# Substitutions in a minibinder against a HIT domain-containing protein from Sordariomycetes

Target sequence: MTSNMNIQTLLYHLQLSMCSYPAKLSPASHVVLSTPAVIAFLDVLPLSPGHVLLCPRAHRPKLTDVSRREAAELGACLRVLSAALVRATGVPDWNVVQNNGAAAAQVVGHVHYHLIPRPEIRASGRFSESFTMFGRGVREELDDEEAVGLADRLRRGVAEVLKDDEEQEEEEEEEKGRKGKL

Starting binder sequence: MSKLEIVKEVYLGFLNPSVESNYPEITFLFNGNVITADAVRQVVYVNGEKRTKEESKEILKEIIKELE

Co-folded model of the target and the binder:
């Protein structure tokens, strides 16, 4: 109970700093993946279409406060969400960014990973210096209709990736059973 | 909390949207399907495909019955 009340407050703050979670549990929230340990949803002031946030449910101020089990699940979900993001947006390049502390541009004091599609490359193949390893862009309000479409495609992508993973695990278990082991 | 308890809590949010819930939404595997239940939007997605509000309630009810 306490941890879930804390996560709702922190999700509210994350959405407030991004101007999208105003009414607490608003239908405007677009969750695309949710497990007992982690939750992922659209950023409503995205740097690009499909900008997703992934965070632990329990309040963790910085990455070092995340438990081993939570860190493992976050890592697994980063892969799933990244694959889903490419499927949903068609954009093959993206950043994964996680900031720790105000000096590192962490605005909300709860661990969150940004997954940010990067659809534009200059004709020269180079970005400005301001768009180096930390990425940049202008945050713009996410249109409601666009958000619904993006979330639908992301949920479909997540489902596809999870089913593919299940099939691969079944094939690996079957192969181990046939080969035996050393 | 067990998977059954989590799904029951989400289902309660479908019956009464005003109820405060620890899991207003959850994604899980069930019988080879990826289920996302979202009590905030009053929707269940099966393999990413949206179901109607009434279908969503029935799906959750059937899942709870099987998990019990």
């Amino acid at each position: 109970m306490t941890s879930n009340m804390n996560i709702q407050t922190l999700l509210y703050h994350l959405q407030l700093s991004m101007c999208s979670y105003p009414a607490k549990l608003s239908p405007a929230s677009h969750v695309v993946l949710s497990t007992p340990a982690v939750i992922a949803f659209l950023d409503v002031l995205p740097l690009s279409p499909g900008h997703v946030l992934l965070c632990p449910r329990a309040h963790r101020p910085k990455l070092t406060d995340v438990s081993r089990r939570e860190a493992a699940e976050l890592g697994a979900c980063l892969r799933v969400l990244s694959a889903a993001l490419v499927r949903a947006t068609g954009v093959p390049d993206w950043n994964v960014v996680q900031n720790n502390g105000a000096a590192a541009a962490q605005v909300v004091g709860h661990v969150h990973y940004h997954l940010i599609p990067r659809p534009e490359i200059r004709a020269s193949g180079r970005f400005s210096e301001s768009f180096t390893m930390f990425g940049r862009g202008v945050r713009e309000e996410l249109d409601d209709e666009e958000a619904v479409g993006l979330a639908d495609r992301l949920r479909r992508g997540v489902a596809e990736v999870l089913k593919d993973d299940e099939e691969q695990e079944e094939e690996e278990e079957e192969e181990k059973g046939r080969k035996g082991k050393l | 909390m067990s998977k059954l308890e989590i799904v029951k809590e989400v289902y309660l949010g479908f019956l009464n949207p005003s109820v405060e819930s620890n899991y207003p939404e959850i994604t899980f595997l069930f019988n080879g399907n990826v289920i996302t239940a979202d009590a905030v939007r009053q929707v269940v997605y099966v393999n990413g495909e949206k179901r109607t509000k009434e279908e969503s309630k029935e799906i959750l009810k059937e899942i709870i019955k099987e998990l019990e």

All structures, and the effect of every sequence change, were inferred by computational prediction rather than measured.

## Step 1: phenylalanine in place of Glu25, threonine in place of Gly48

Glu25, on the binder's first strand, lay against the target's Val31 and Ile39, made backbone hydrogen bonds to Ser34 and Arg57, and formed a salt bridge with Arg57. The binder's loop residue Gly48 only grazed the target helix around Arg155. The variant scored far below the starting design, which remained the baseline. No reliable pose emerged; losing the salt bridge was a plausible cause, although the substitutions were not separated.

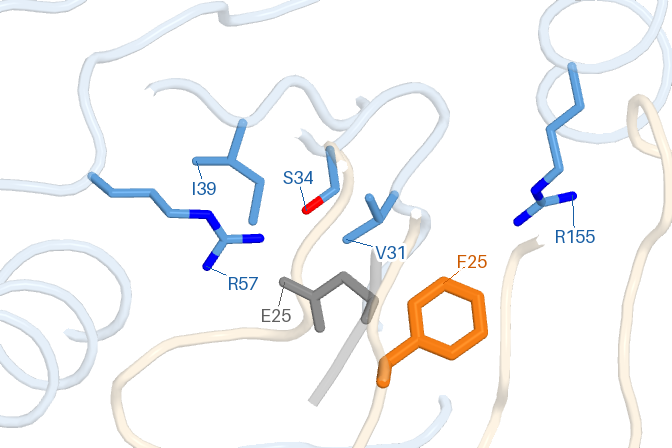
Phenylalanine in place of Glu25, overlaid on the earlier pose near the target's Val31, Ile39 and Arg57 (old side chain gray, new orange, target residues blue). In every panel, a dashed line is a polar contact in that particular model; the text follows the consensus of the predictions, so the two can differ.

## Step 2: glutamate in place of Ser2, aspartate in place of Asn22

Both were binder loop positions: Ser2 had no stable contact, and Asn22 brushed the target's Arg57. The pair gave a poorer predicted binder and was dropped. The complex could not be placed confidently, and such sparse contacts offered no explanation.

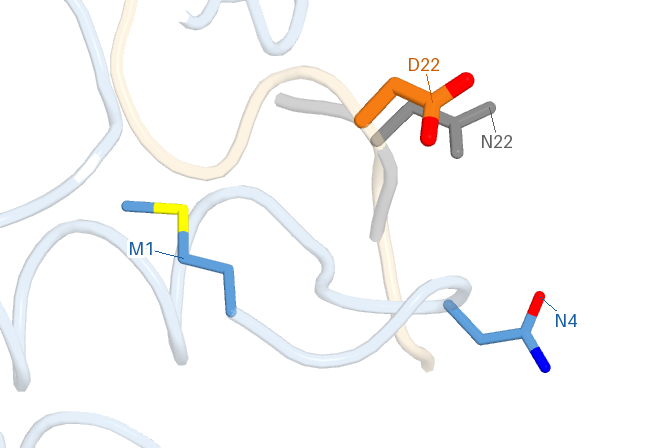
Aspartate in place of Asn22, with the target's Met1 and Asn4.

## Step 3: histidine in place of Gly32, asparagine in place of Val40

In the binder's loops, Gly32 skimmed the target's Lys163 and Glu166, and Val40 skimmed its Pro27. Together the substitutions were expected to enhance affinity, and both entered the baseline. His32 rested on the target's Glu166 and hydrogen-bonded to it, while Asn40 bonded to the backbone of the target's Leu25. Either new polar contact may have outweighed the loss of the binder's Glu25 backbone bond to the target's Arg57.

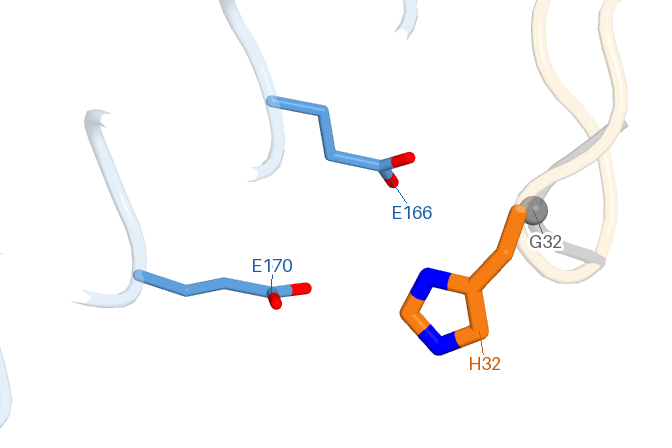
Histidine in place of Gly32, with the target's Glu166 and Glu170.

## Step 4: methionine in place of Ile6

Ile6, in the binder's first helix, sat against the target's Pro36. The variant scored below the baseline and was discarded. Methionine kept that contact, and the binder's Asn22 gained one with the target's Pro22, so the contacts did not account for the decline.

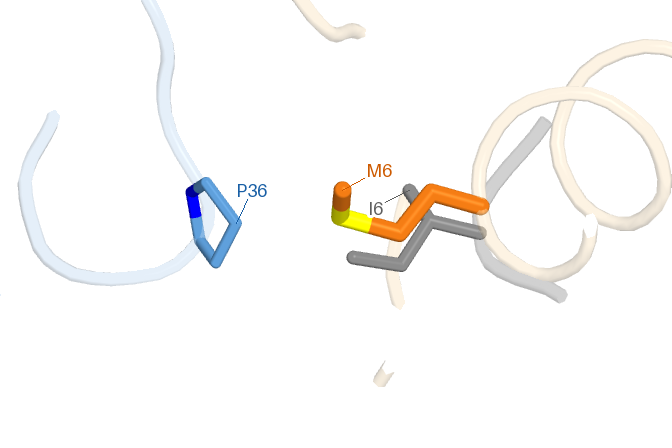
Methionine in place of Ile6, with the target's Pro36.

## Step 5: arginine in place of Tyr45

Tyr45, on the binder's third strand, leaned on the target's Arg155. Predicted affinity fell sharply, and tyrosine stayed. No dependable pose was found, probably because a positive charge had replaced an aromatic ring beside a positive target residue.

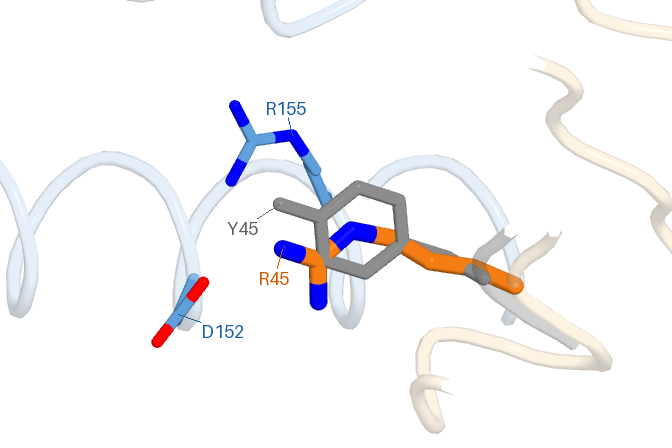
Arginine in place of Tyr45, with the target's Asp152 and Arg155.

## Step 6: aspartate in place of Asn47

The binder's loop residue Asn47 lay against the target's Lys163. The variant scored level with the baseline and was not adopted. Aspartate added a salt bridge to that lysine, and the binder's Glu25 and Arg41 regained bonds to the target's Arg57 and Ala28, respectively. The ion pair may have barely repaid the cost of displacing water from both charges.

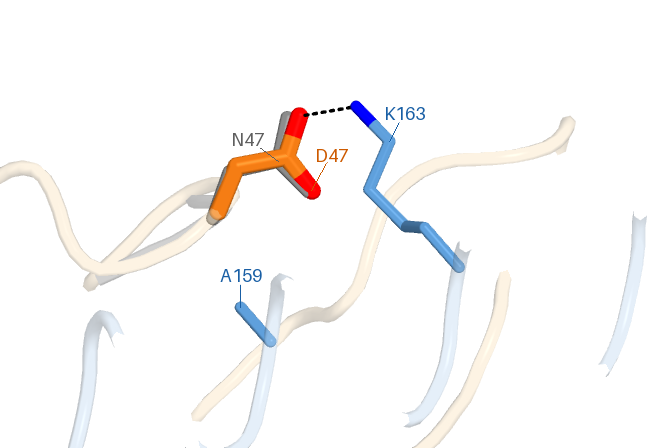
Aspartate in place of Asn47, with the target's Ala159 and Lys163.

## Step 7: phenylalanine in place of Tyr23

Tyr23, in a binder loop, nestled against the target's Pro36 and Arg57. The result was a better predicted binder and became the baseline. Phenylalanine kept both contacts, suggesting that the ring mattered and the hydroxyl was a burden. The two bonds regained in step 6 returned here too, but had brought no net gain there.

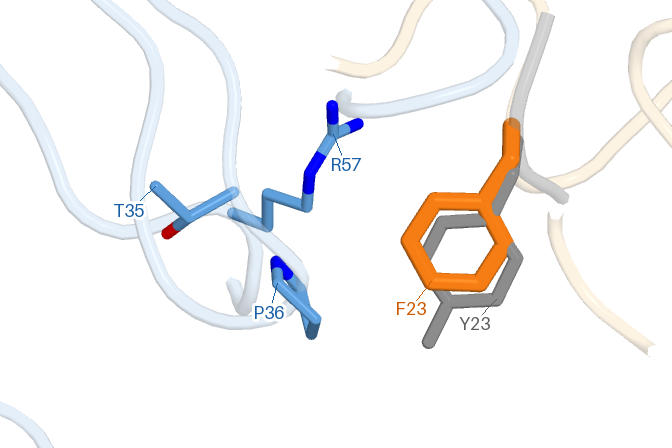
Phenylalanine in place of Tyr23, with the target's Thr35, Pro36 and Arg57.

## Step 8: leucine in place of Ser21, serine in place of Asp38

The binder's Ser21, in a loop, and Asp38, on the second strand, only grazed the target's Ala23 and Val31, respectively. This pair was expected to reduce affinity and was set aside. Neither new residue held a contact, and the binder's Glu25 lost touch with the target's Ile39 and its salt bridge to Arg57, while the binder's Thr27 packed less closely on the target's Ser34. The harm therefore appeared indirect.

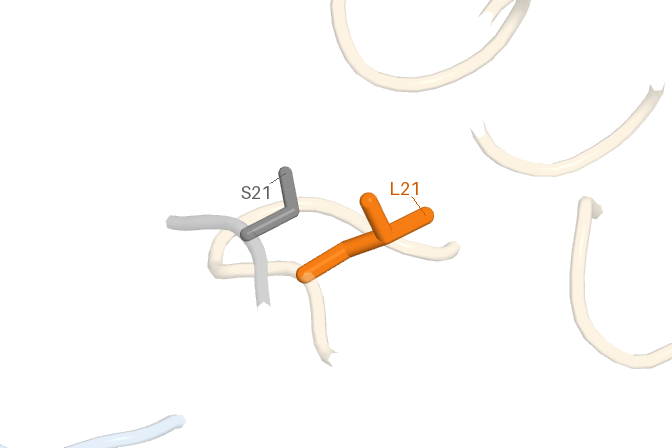
Leucine in place of Ser21, with no target residue near enough to draw.

## Step 9: arginine in place of Asn47

The binder's Asn47 still adjoined the target's Lys163. With arginine, the design scored far below the baseline, which was retained. The new side chain left the lysine and merely brushed the target's Ala159. Since neutral and acidic residues had both been tolerated, charge repulsion was the likely reason.

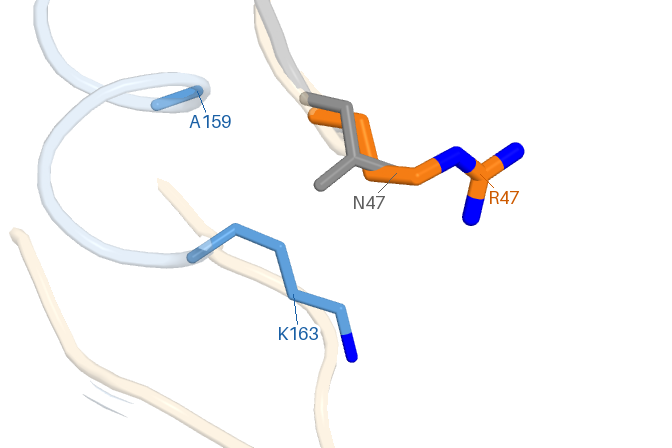
Arginine in place of Asn47, with the target's Ala159 and Lys163.

## Step 10: alanine in place of Glu20, threonine in place of Asn40

Of these binder loop residues, Glu20 skimmed the target's Ala23, and Asn40 now rested on its Pro27. A poorer predicted binder resulted, and neither substitution was kept. Both positions lost contact; threonine may have lacked asparagine's reach, though alanine could also have contributed.

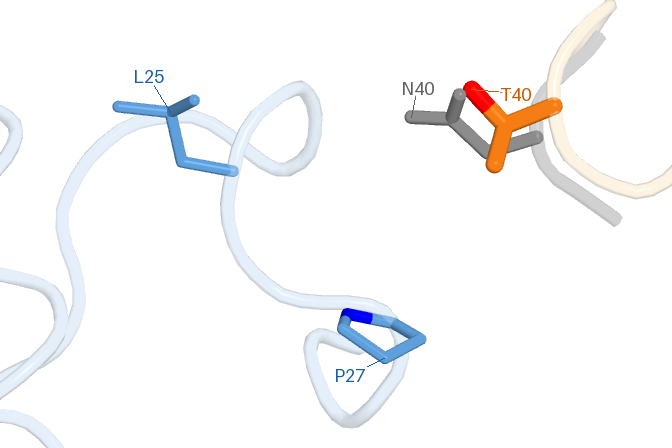
Threonine in place of Asn40, with the target's Leu25 and Pro27.

## Step 11: methionine in place of Ile6, aspartate in place of Ile26

The binder's Ile6 touched the target's Pro36, and Ile26, on the first strand, covered both Thr35 and Pro36. The combination was expected to reduce affinity greatly and was rejected. Methionine held its contact, but aspartate scarcely reached the target. Methionine alone had cost less on an earlier baseline, so placing a charge on this largely nonpolar patch probably deepened the loss.

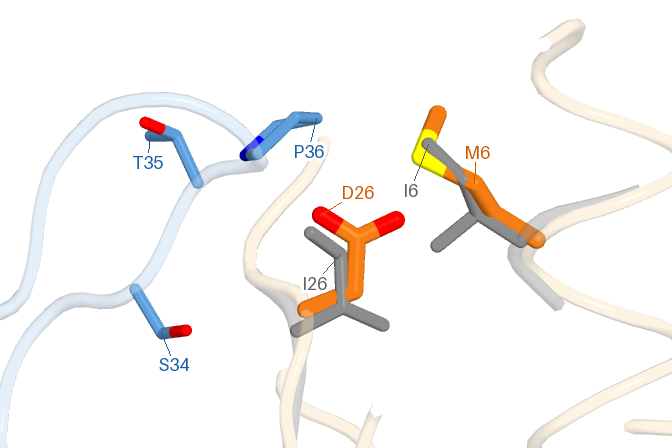
Aspartate in place of Ile26 and methionine in place of Ile6, with the target's Ser34, Thr35 and Pro36.

## Step 12: tryptophan in place of Tyr45

In this baseline, the binder's Tyr45 both lay along the target's Arg155 and hydrogen-bonded to it. Tryptophan scored above tyrosine and was carried forward. The packing persisted without the hydrogen bond, although the binder's Ile26 slipped off the target's Pro36. The broader ring plausibly offered arginine a better surface for a cation–π interaction.

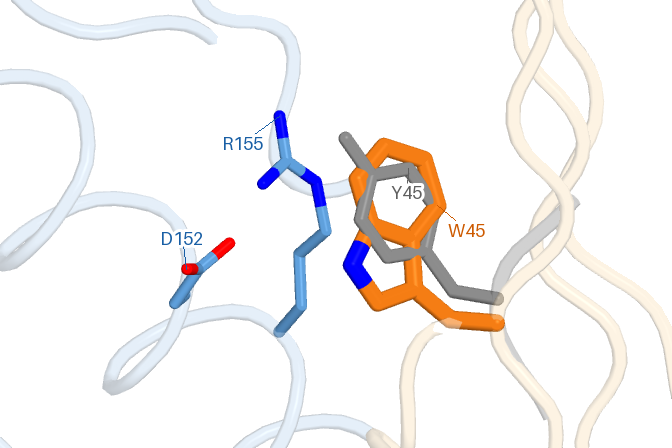
Tryptophan in place of Tyr45, with the target's Asp152 and Arg155.

## Step 13: methionine in place of Arg41

From a binder loop, Arg41 hydrogen-bonded to the backbone of the target's Ala28 and Ser29 and to His30, on which it also rested, despite the like charge of the target's Arg155 nearby. The variant was a much poorer predicted binder, so arginine remained. Methionine made no lasting contact, the pose shifted, and the binder's Glu25, Asn40 and Asn47 each lost a contact. Arginine's hydrogen bonds, which methionine could not supply, apparently anchored the binder.

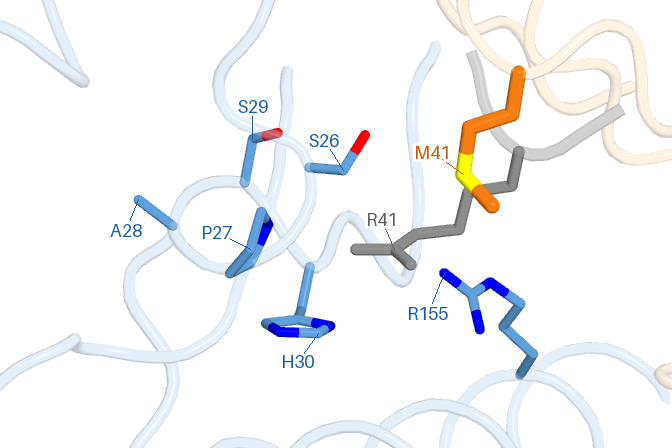
Methionine in place of Arg41, with the target's Ala28, Ser29, His30 and Arg155.

## Step 14: isoleucine in place of Glu25, glutamate in place of Trp45

The binder's Glu25 contacted the target's Val31, Ser34 and Ile39 and paired with its Arg57, while the binder's Trp45 lay on the target's Arg155. The variant fell far below the baseline and was abandoned. No trustworthy pose remained. Losing the salt bridge, the aromatic surface or both could have been responsible.

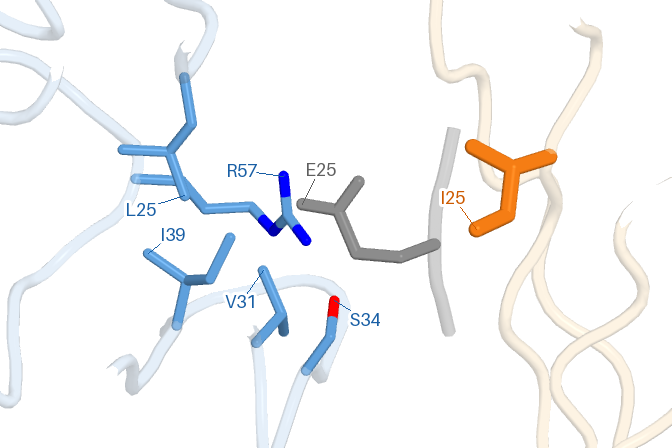
Isoleucine in place of Glu25, overlaid on the earlier pose near the target's Val31, Ser34, Ile39 and Arg57.

## Step 15: glutamine in place of Glu25, glycine in place of Val34

The binder's Glu25 had the same partners, and Val34, on its second strand, sat against the target's Ala159 and Leu162. A large reduction in affinity was predicted, leaving the baseline unchanged. The pose was again unresolved. Glutamine removed the charge, while glycine removed a hydrophobic contact and may have loosened the strand; their shares were unknown.

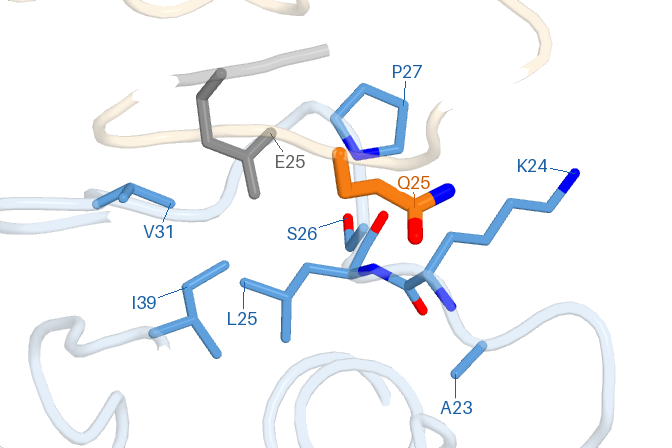
Glutamine in place of Glu25, overlaid on the earlier pose near the target's Leu25, Val31 and Ile39.

## Step 16: tyrosine in place of Phe23

The binder's Phe23 rested on the target's Pro36 and Arg57. Restoring tyrosine produced a far poorer predicted binder, and phenylalanine was kept. The ring held both contacts, but the binder's His32, Arg41 and Asn47 each lost one elsewhere. As in step 7, the hydroxyl seemed unwelcome, perhaps because it disturbed the overall seating.

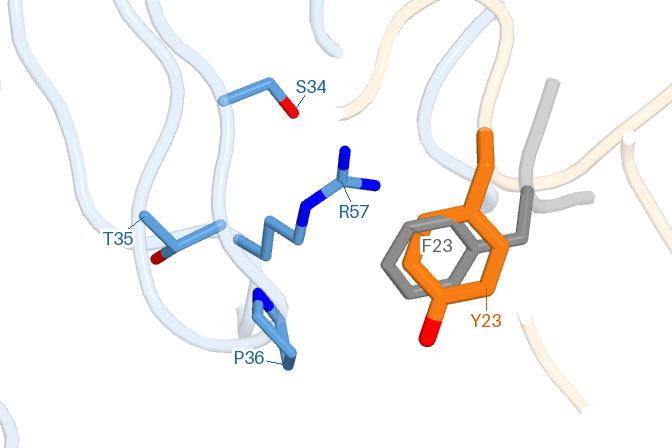
Tyrosine in place of Phe23, with the target's Thr35, Pro36 and Arg57.

## Step 17: phenylalanine in place of Val34

The binder's Val34 fitted against Ala159 and Leu162 on the target helix. Phenylalanine scored below valine and was not retained. It also reached the target's Lys163, and the binder's Leu29 and Trp45 gained contacts, but its Asn47 lost that lysine. The larger ring may have crowded the site despite touching more of it.

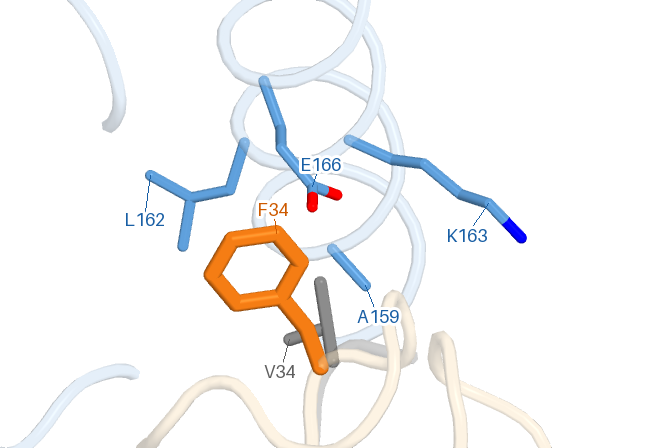
Phenylalanine in place of Val34, with the target's Ala159, Leu162 and Lys163.

## The resulting design

The best design was the baseline from step 12, which had acquired Phe23, His32, Asn40 and Trp45. It was a far better predicted binder than the start, with a confidently modelled interface.

Final binder sequence: MSKLEIVKEVYLGFLNPSVESNFPEITFLFNHNVITADANRQVVWVNGEKRTKEESKEILKEIIKELE

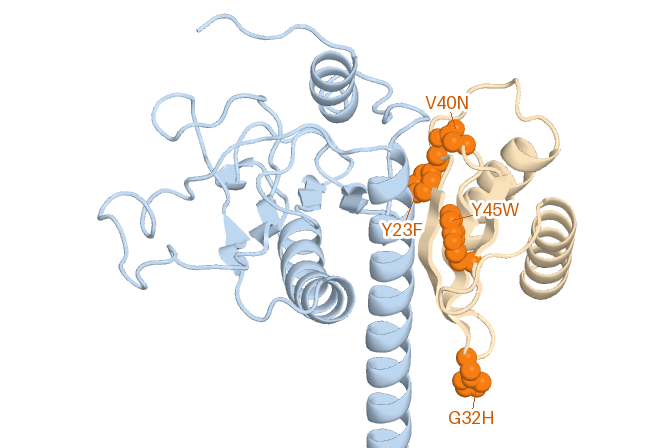
The final complex, with the target pale blue, the binder pale orange and side chains differing from the start as orange spheres.

## What the target wanted from a binder

The predictions favored a binder strand running along the target's Leu33 to Thr35, with the binder's Thr27 bonded backbone to backbone with the target's Ser34. Beside it, binder position 25 appeared to need glutamate for the target's Arg57, although it was never changed alone. Around the target's Thr35 and Pro36, nonpolar binder residues were preferred: isoleucine at 6 and 26, and phenylalanine at 23.

The target loop from Pro27 to His30 called for the hydrogen bonds of the binder's Arg41, with Asn40 alongside. Along the target helix, the predictions favored binder Trp45 on Arg155, compact Val34 on Ala159 and Leu162, asparagine or aspartate at 47 near Lys163, and His32 bonding to Glu166 and Glu170. His32 and Asn40 were supported only as a pair.

The predictions disfavored arginine at binder positions 45 and 47, a hydroxyl on the ring at 23, methionine at 6 or 41, extra bulk at 34 and, probably, a charge at 26.